# Designing a nanobody against a group II intron maturase-specific domain

The target is a group II intron maturase-specific domain-containing protein from Actinomycetota: MHGSKWRGLETEQPTQPRQPPTLHTFRPRASRNRAGVNFTRFLPAISKEALKKISREVRSWRIHRRTGSTFVQLARAINPAVRGWMNYYGAFYRSELHGLLRRINAYLVRWIRRKCKRLTGLRKALACLRGVASRYPRMFAHWQWTSLAW

The starting binder is a 125-residue nanobody: QVQLVESGGGSVQAGGSLRLSCVASGDFDSVLVMGWFRQAPGKEREGVAALLTKVGITYYADSVKGRFTVSLDNAKNTVYLQMNSLKPEDTALYYCAALVGGGGRLSNPESYDYWGQGTQVTVSA

Here is the predicted structure of the unmutated complex.
Amino acid sequence: MHGSKWRGLETEQPTQPRQPPTLHTFRPRASRNRAGVNFTRFLPAISKEALKKISREVRSWRIHRRTGSTFVQLARAINPAVRGWMNYYGAFYRSELHGLLRRINAYLVRWIRRKCKRLTGLRKALACLRGVASRYPRMFAHWQWTSLAW
Amino acid sequence: QVQLVESGGGSVQAGGSLRLSCVASGDFDSVLVMGWFRQAPGKEREGVAALLTKVGITYYADSVKGRFTVSLDNAKNTVYLQMNSLKPEDTALYYCAALVGGGGRLSNPESYDYWGQGTQVTVSA
């Protein structure tokens, strides 16, 4: 359990948040000038490639396997990247990013279920996640947004 | 820790209006969502409205859209529910709730961390 460092995530923890490399280089501003579709034509468009990269990076963290880490250690490991994404995309693409951020919570639930034998039930693991998030609402950067669906 | 106190309930005839208030005290900066719920006798508590405190986005149950408006006064840490065109089926005990973190749907009572005591709204035909 206290073996090797986190794969992939180790290279990002001591450095600045990873910048999305494709936002403005892959999609022209106002990508295509179609009036109805470009209701927000004064805003940069996030490319599907950038969303796929974010999704792939979250998956590569293998959060659910890091049972030797504490909640705080997980948060320190991912917050720089997550905060960078929220700051860079959040003003314009909150809804598109929201699903990816909720996926992080799904990984945390799986992590709880693997780390704590008494919490292997889904309802108990969800209650645990909610309890931690309630006590420490800023521990993970994305917790500010992940409960926004009706 | 957040404490919530509702007020503004009462009796009104159908077609009338009421405004509910929910005063929050404690660590309001930690609150991400304020929700309004209601529970009629013999029924489960149901979501009525929600407001995202940091960005001002609102949500409403279909049964109240166009009639109810949720709003926030940040200076007073108070959320309001303006209820217009009231119907007898709006009769219920109304609760405010605060979400400070976690996941789940905003219409689901189990998503919320802190609750008020409730205020009664009675709408006569």

The target site combines helical residues, including His98, Arg102, Leu126, Arg130 and Ser134, with loop residues Pro137 and Thr146 through the C-terminal Trp150. Numbering is sequential along each chain, with no antibody scheme.

All structures and binding effects here come from computation, not experiment. Each trial mutates the incumbent, the best design so far, and is compared with it. The starting nanobody has no reliably predicted binding pose.

## 1. Y59I, G102H and D113N

Computed binding is essentially unchanged. One mutation trims an aromatic ring in CDR2, while the other two add a ring and remove a charge in CDR3. Neither design settles on the target, so there are no contacts to compare, and the incumbent stays.

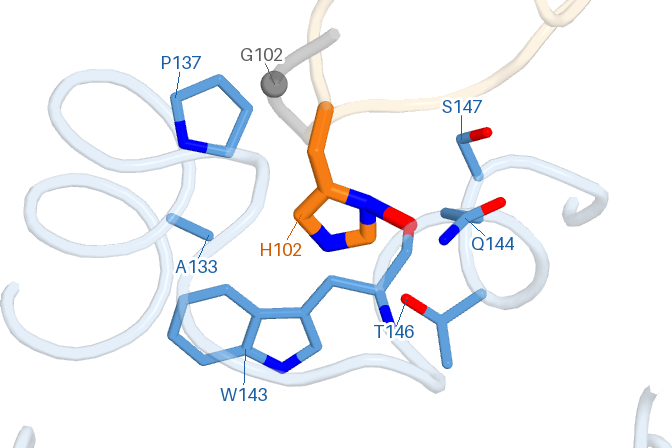
G102H near target Gln144, Thr146 and Ser147, with the old side chain in gray, the new in orange and the target in blue. Only one of the repeated predictions is pictured each time, with dashes for its possible hydrogen bonds; the text goes by what most predictions agree on, which may be fewer bonds.

## 2. S30F, L32S and G103Y

This variant ranks lower and is dropped. It moves hydrophobic bulk from position 32 to position 30 in CDR1 and replaces a flexible CDR3 glycine with tyrosine. With the pose still uncertain, contacts cannot explain the decline.

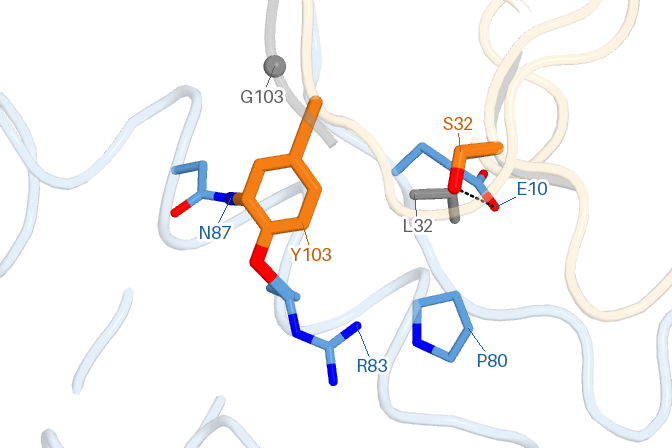
G103Y and L32S, with target Glu10, Pro80, Arg83 and Asn87.

## 3. L99A, L106K and S111T

The modelled interaction gets stronger, and all three CDR3 mutations are carried forward. A defined pose now appears. Binder Lys106 hydrogen-bonds to the backbone of target Ser147, makes a backbone-to-backbone hydrogen bond with Ala149 and lies against Trp150.

Lysine plausibly suits this spot because its hydrocarbon stem can cover an indole ring while its amine reaches a carbonyl. Binder Ala99 and Thr111 make no lasting target contact but could shape the loop, so the credit cannot be divided.

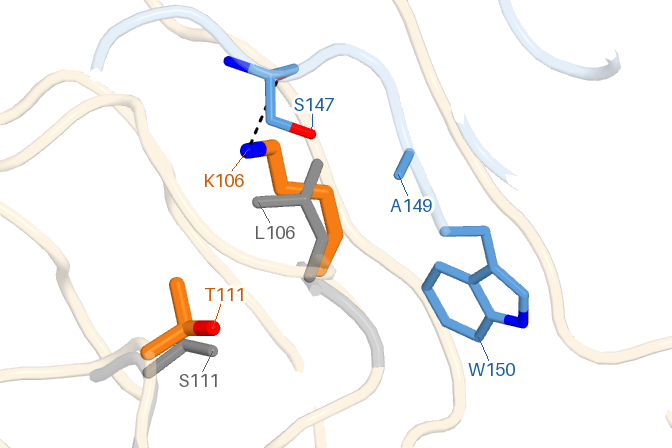
L106K and S111T, with target Ser147, Ala149 and Trp150.

## 4. V55E and K106Y

Computed binding goes down sharply, and the pair is discarded. Binder Val55, in CDR2, had no consistent contact, whereas Lys106 engaged target Ser147, Ala149 and Trp150. The variant has no dependable pose. A rigid ring may fit poorly where lysine lay, but this trial cannot separate that from the added charge at 55.

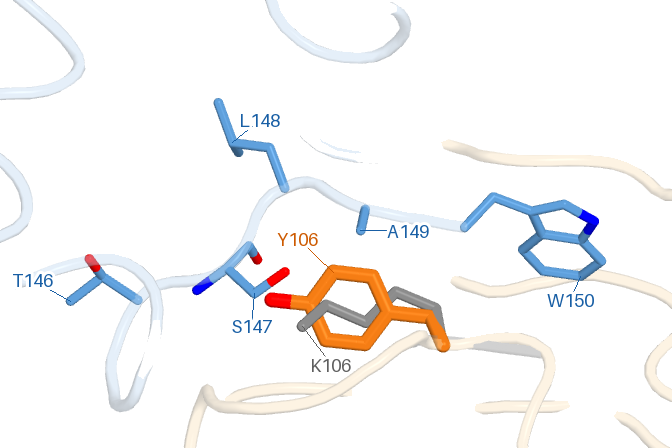
K106Y overlaid on the earlier pose, beside target Thr146 through Trp150.

## 5. Y59F

The variant is expected to be a much weaker binder, so the incumbent stands. In CDR2, Tyr59 rests against target Arg130, Leu148 and Trp150 and hydrogen-bonds to the Leu148 backbone. Phenylalanine lacks only the hydroxyl, yet the pose becomes uncertain. That hydrogen bond may help hold this particular design in place.

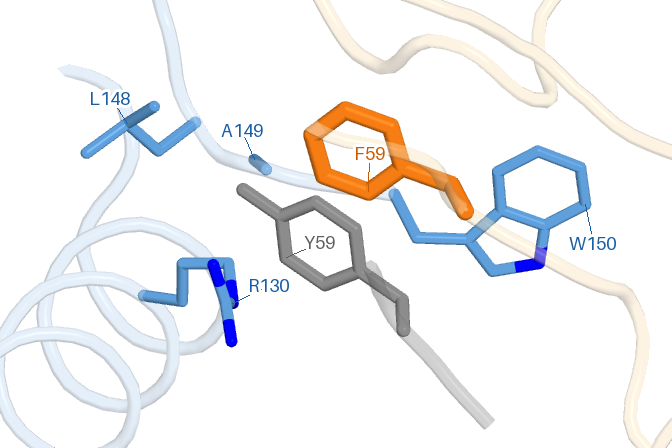
Y59F, with target Arg130, Leu148, Ala149 and Trp150.

## 6. V33A

This mutation is expected to enhance affinity and joins the incumbent. Neither valine nor alanine at this CDR1 position touches the target consistently, so contacts do not account for the gain. A smaller side chain might let the neighbouring loops settle more favorably.

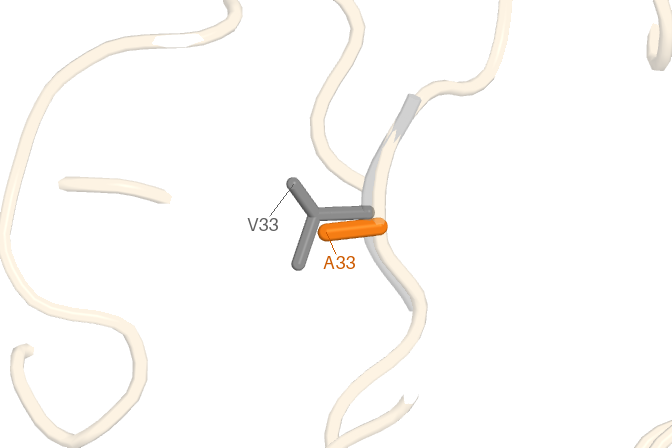
V33A, with no target residue close enough to be drawn.

## 7. K106L

The modelled interaction gets much weaker, and lysine is retained. Binder Leu106 keeps the backbone bond to target Ala149 and packs against Leu148, Ala149 and Trp150, but loses the hydrogen bond to Ser147.

The whole pose also shifts. Binder Leu32 and Ala50 pick up target Leu148 and Trp150, respectively, while binder Lys54 leaves target Arg102, and binder Ile57 and Tyr59 leave target Arg130. The new hydrophobic contacts apparently do not repay the loosened grip of CDR2 on the helices.

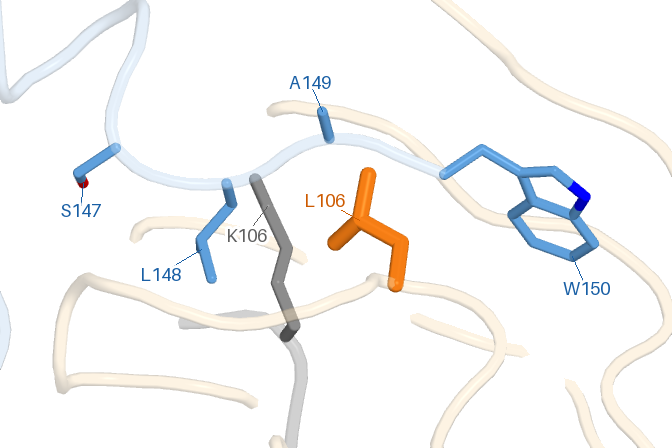
K106L, with target Ser147 through Trp150.

## 8. G102P

Computed binding falls steeply, and the mutation is dropped. In CDR3, Gly102 forms a backbone-to-backbone hydrogen bond with target Ser147, whereas the proline variant has no reliable pose. Proline lacks an amide hydrogen and restricts backbone angles, either of which could disrupt this pairing.

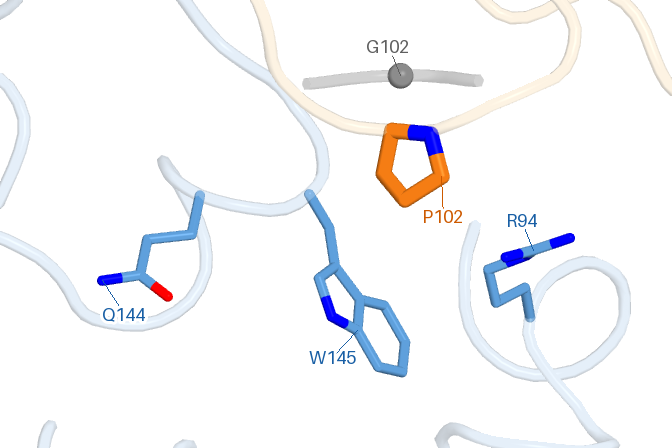
G102P, with target Arg94, Gln144 and Trp145.

## 9. K54A and S107D

The pair ranks far lower and is not kept. Binder Lys54, in CDR2, lay against target Arg102. Binder Ser107, in CDR3, packed against target Trp150 and hydrogen-bonded to its backbone through both main chain and side chain.

No clear pose survives. Alanine shortens the reach toward the helix, and aspartate may be repelled by the target's terminal carboxylate. Either could be responsible.

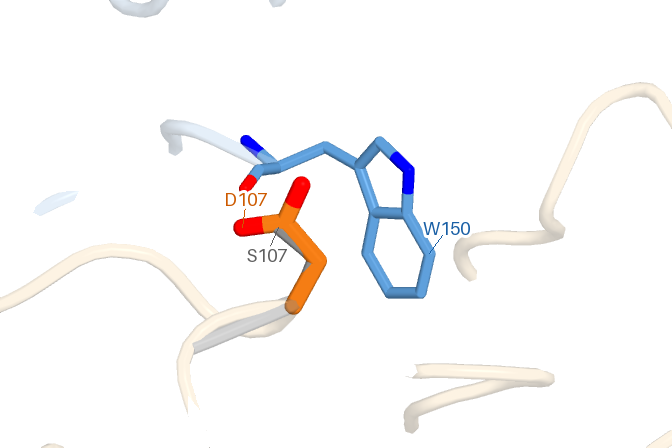
S107D overlaid on the earlier pose, beside target Trp150.

## 10. R105K

This mutation is expected to reduce affinity greatly, so arginine stays. In CDR3, Arg105 packs against target Trp150 and hydrogen-bonds to the backbone of Ser134. Lysine preserves the charge and the packing but loses the hydrogen bond. The position therefore seems to need the reach and geometry of the guanidinium group, which bridges a helix and the target's tail.

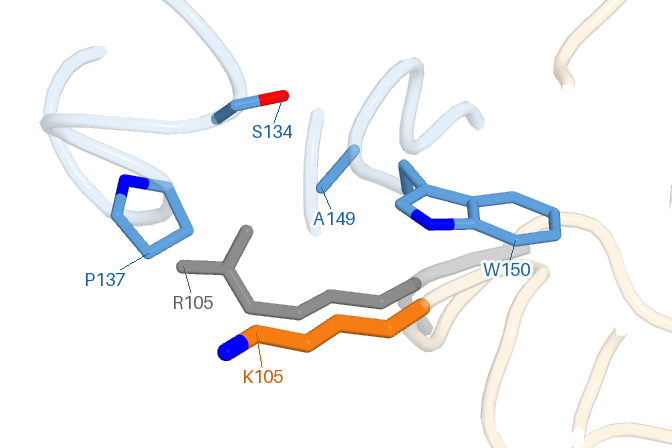
R105K, with target Ser134, Pro137, Ala149 and Trp150.

## 11. L32E, G104S and R105Q

The modelled interaction weakens markedly, leaving the incumbent in place. Binder Leu32 only grazed target His98 and Arg102, the Gly104 backbone hydrogen-bonded to target Ser147, and Arg105 linked target Ser134 and Trp150. The variant cannot be placed with confidence. Losing arginine is a plausible cause, given trial 10, but the other two mutations may contribute.

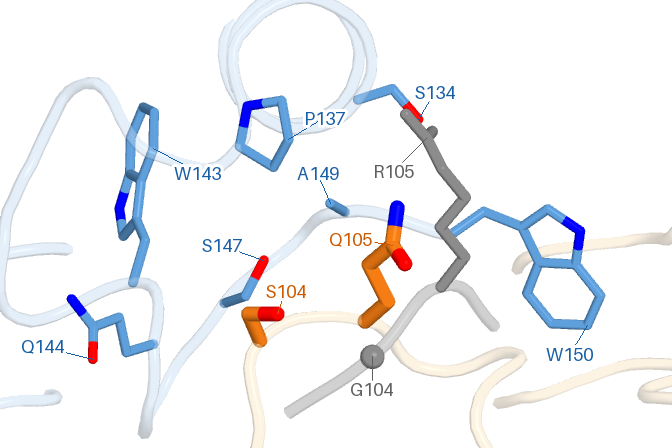
R105Q and G104S, with target Ser134, Pro137, Ser147 and Trp150.

## 12. V55E and Y59F

Computed binding goes up, and both mutations enter the incumbent. Where binder Val55 made no lasting contact, Glu55 packs against target Arg102. The opposite charges suit each other, although no salt bridge is seen. Binder Phe59 keeps the ring contacts with target Arg130, Leu148 and Trp150 but gives up the hydrogen bond to Leu148. Meanwhile, binder Lys106 trades its hydrogen bond to target Ser147 for packing, so that bond is not indispensable.

Both mutations appeared earlier in variants that ranked far lower. Now Glu55 is accompanied by Lys106, and Phe59 by Glu55, with Ala33 also present. Perhaps the extra contact with the helix makes the tyrosine hydroxyl unnecessary. A mutation's effect can depend on its background.

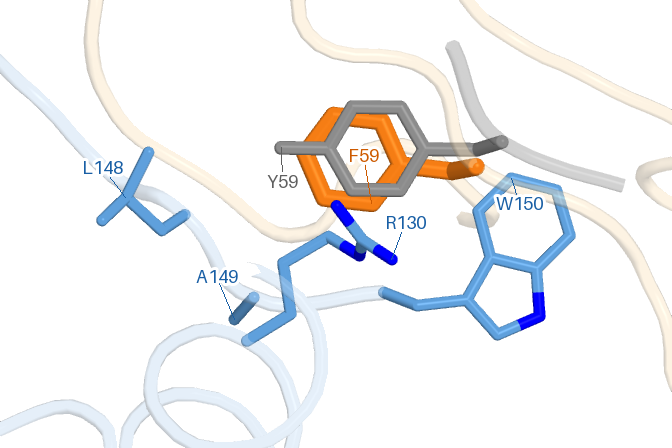
Y59F, with target Arg130, Leu148, Ala149 and Trp150.

## 13. I57F

The variant is expected to be a weaker binder and is set aside. In CDR2, Ile57 contacts target Leu126 and Arg130. Phenylalanine keeps Leu126 but exchanges Arg130 for Leu148, and binder Lys106 stops packing against target Ser147. A compact, branched side chain seems to fit this helix face better than a ring.

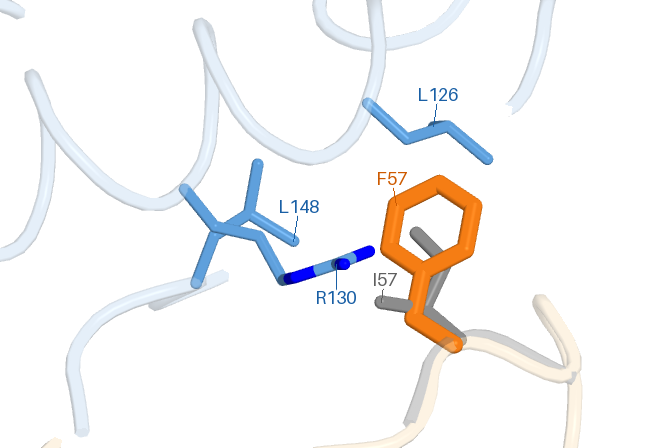
I57F, with target Leu126, Arg130 and Leu148.

## 14. E110R

Computed binding stays about level, and the incumbent is unchanged. Neither residue at this CDR3 position holds a contact with the target, which may be why reversing the charge matters little. Binder Ile57 loses its packing against target Arg130 without an evident penalty.

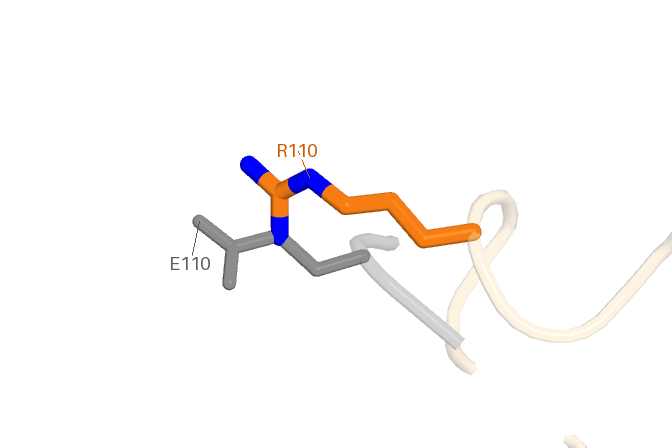
E110R, with no target residue near enough to be drawn.

## 15. E55P, F59Y and P109S

This combination ranks far lower and is discarded. Binder Glu55 had touched target Arg102, Phe59 had packed against target Arg130, Leu148 and Trp150, and Pro109 in CDR3 had no regular contact. The pose is no longer well defined. Tyr59 supported earlier incumbents, so suspicion falls more on losing Glu55 or on changing loop rigidity through the prolines, though none is tested alone.

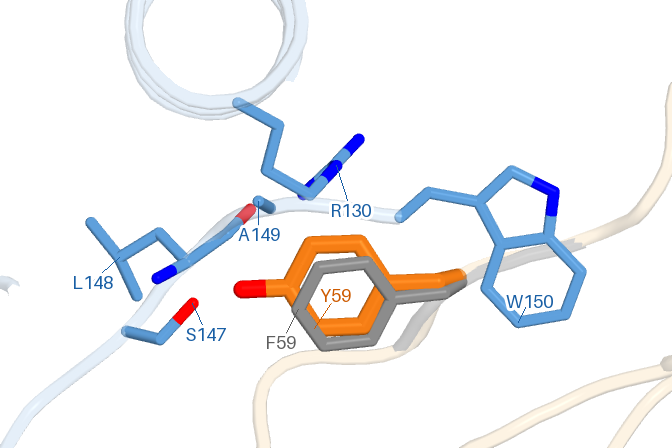
F59Y overlaid on the earlier pose, beside target Arg130 and Ser147 through Trp150.

## What this target wants

The best design comes from trial 12 and carries V33A, V55E, Y59F, L99A, L106K and S111T. It ranks far above the start and has a confidently predicted interface.

Its sequence is: QVQLVESGGGSVQAGGSLRLSCVASGDFDSVLAMGWFRQAPGKEREGVAALLTKEGITFYADSVKGRFTVSLDNAKNTVYLQMNSLKPEDTALYYCAAAVGGGGRKSNPETYDYWGQGTQVTVSA

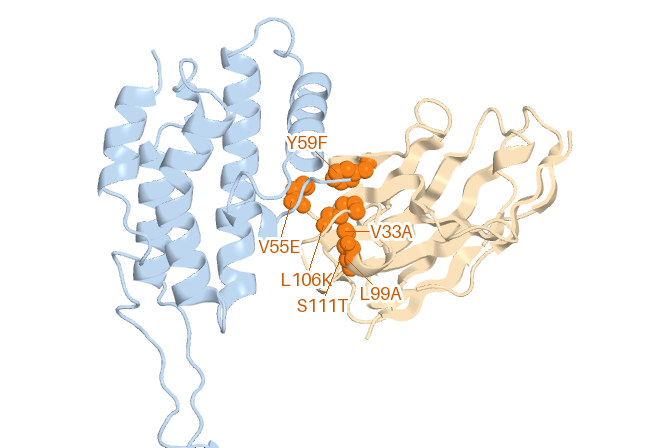
The final complex, with the target in pale blue, the binder in pale orange and side chains that differ from the start as orange spheres.

The predictions favor a CDR3 that runs along the target's tail, from Ser147 to Trp150, making backbone hydrogen bonds. Binder Gly102 and Gly104 meet target Ser147, while binder Arg105, Lys106 and Ser107 gather around target Trp150. The preferred side chains are arginine at 105 to reach target Ser134, a long, flexible lysine at 106 and a small hydrogen-bonding serine at 107.

On the helices, the predictions favor a CDR2 with Lys54 and Glu55 against target Arg102, a branched Ile57 against Leu126 and Arg130, and the Thr58 backbone bonded to Arg130. An aromatic ring at binder position 59 joins target Arg130 to Leu148 and Trp150, with phenylalanine favored only in the design that also has Ala33 and Glu55. In CDR1, Leu32 touches target His98, and alanine is preferred to valine at 33.

The predictions disfavor proline at binder position 102, lysine at 105, leucine at 106 and phenylalanine at 57. Tyrosine at 106, aspartate at 107 and proline at 55 are also suspect, though each was tried only alongside other mutations.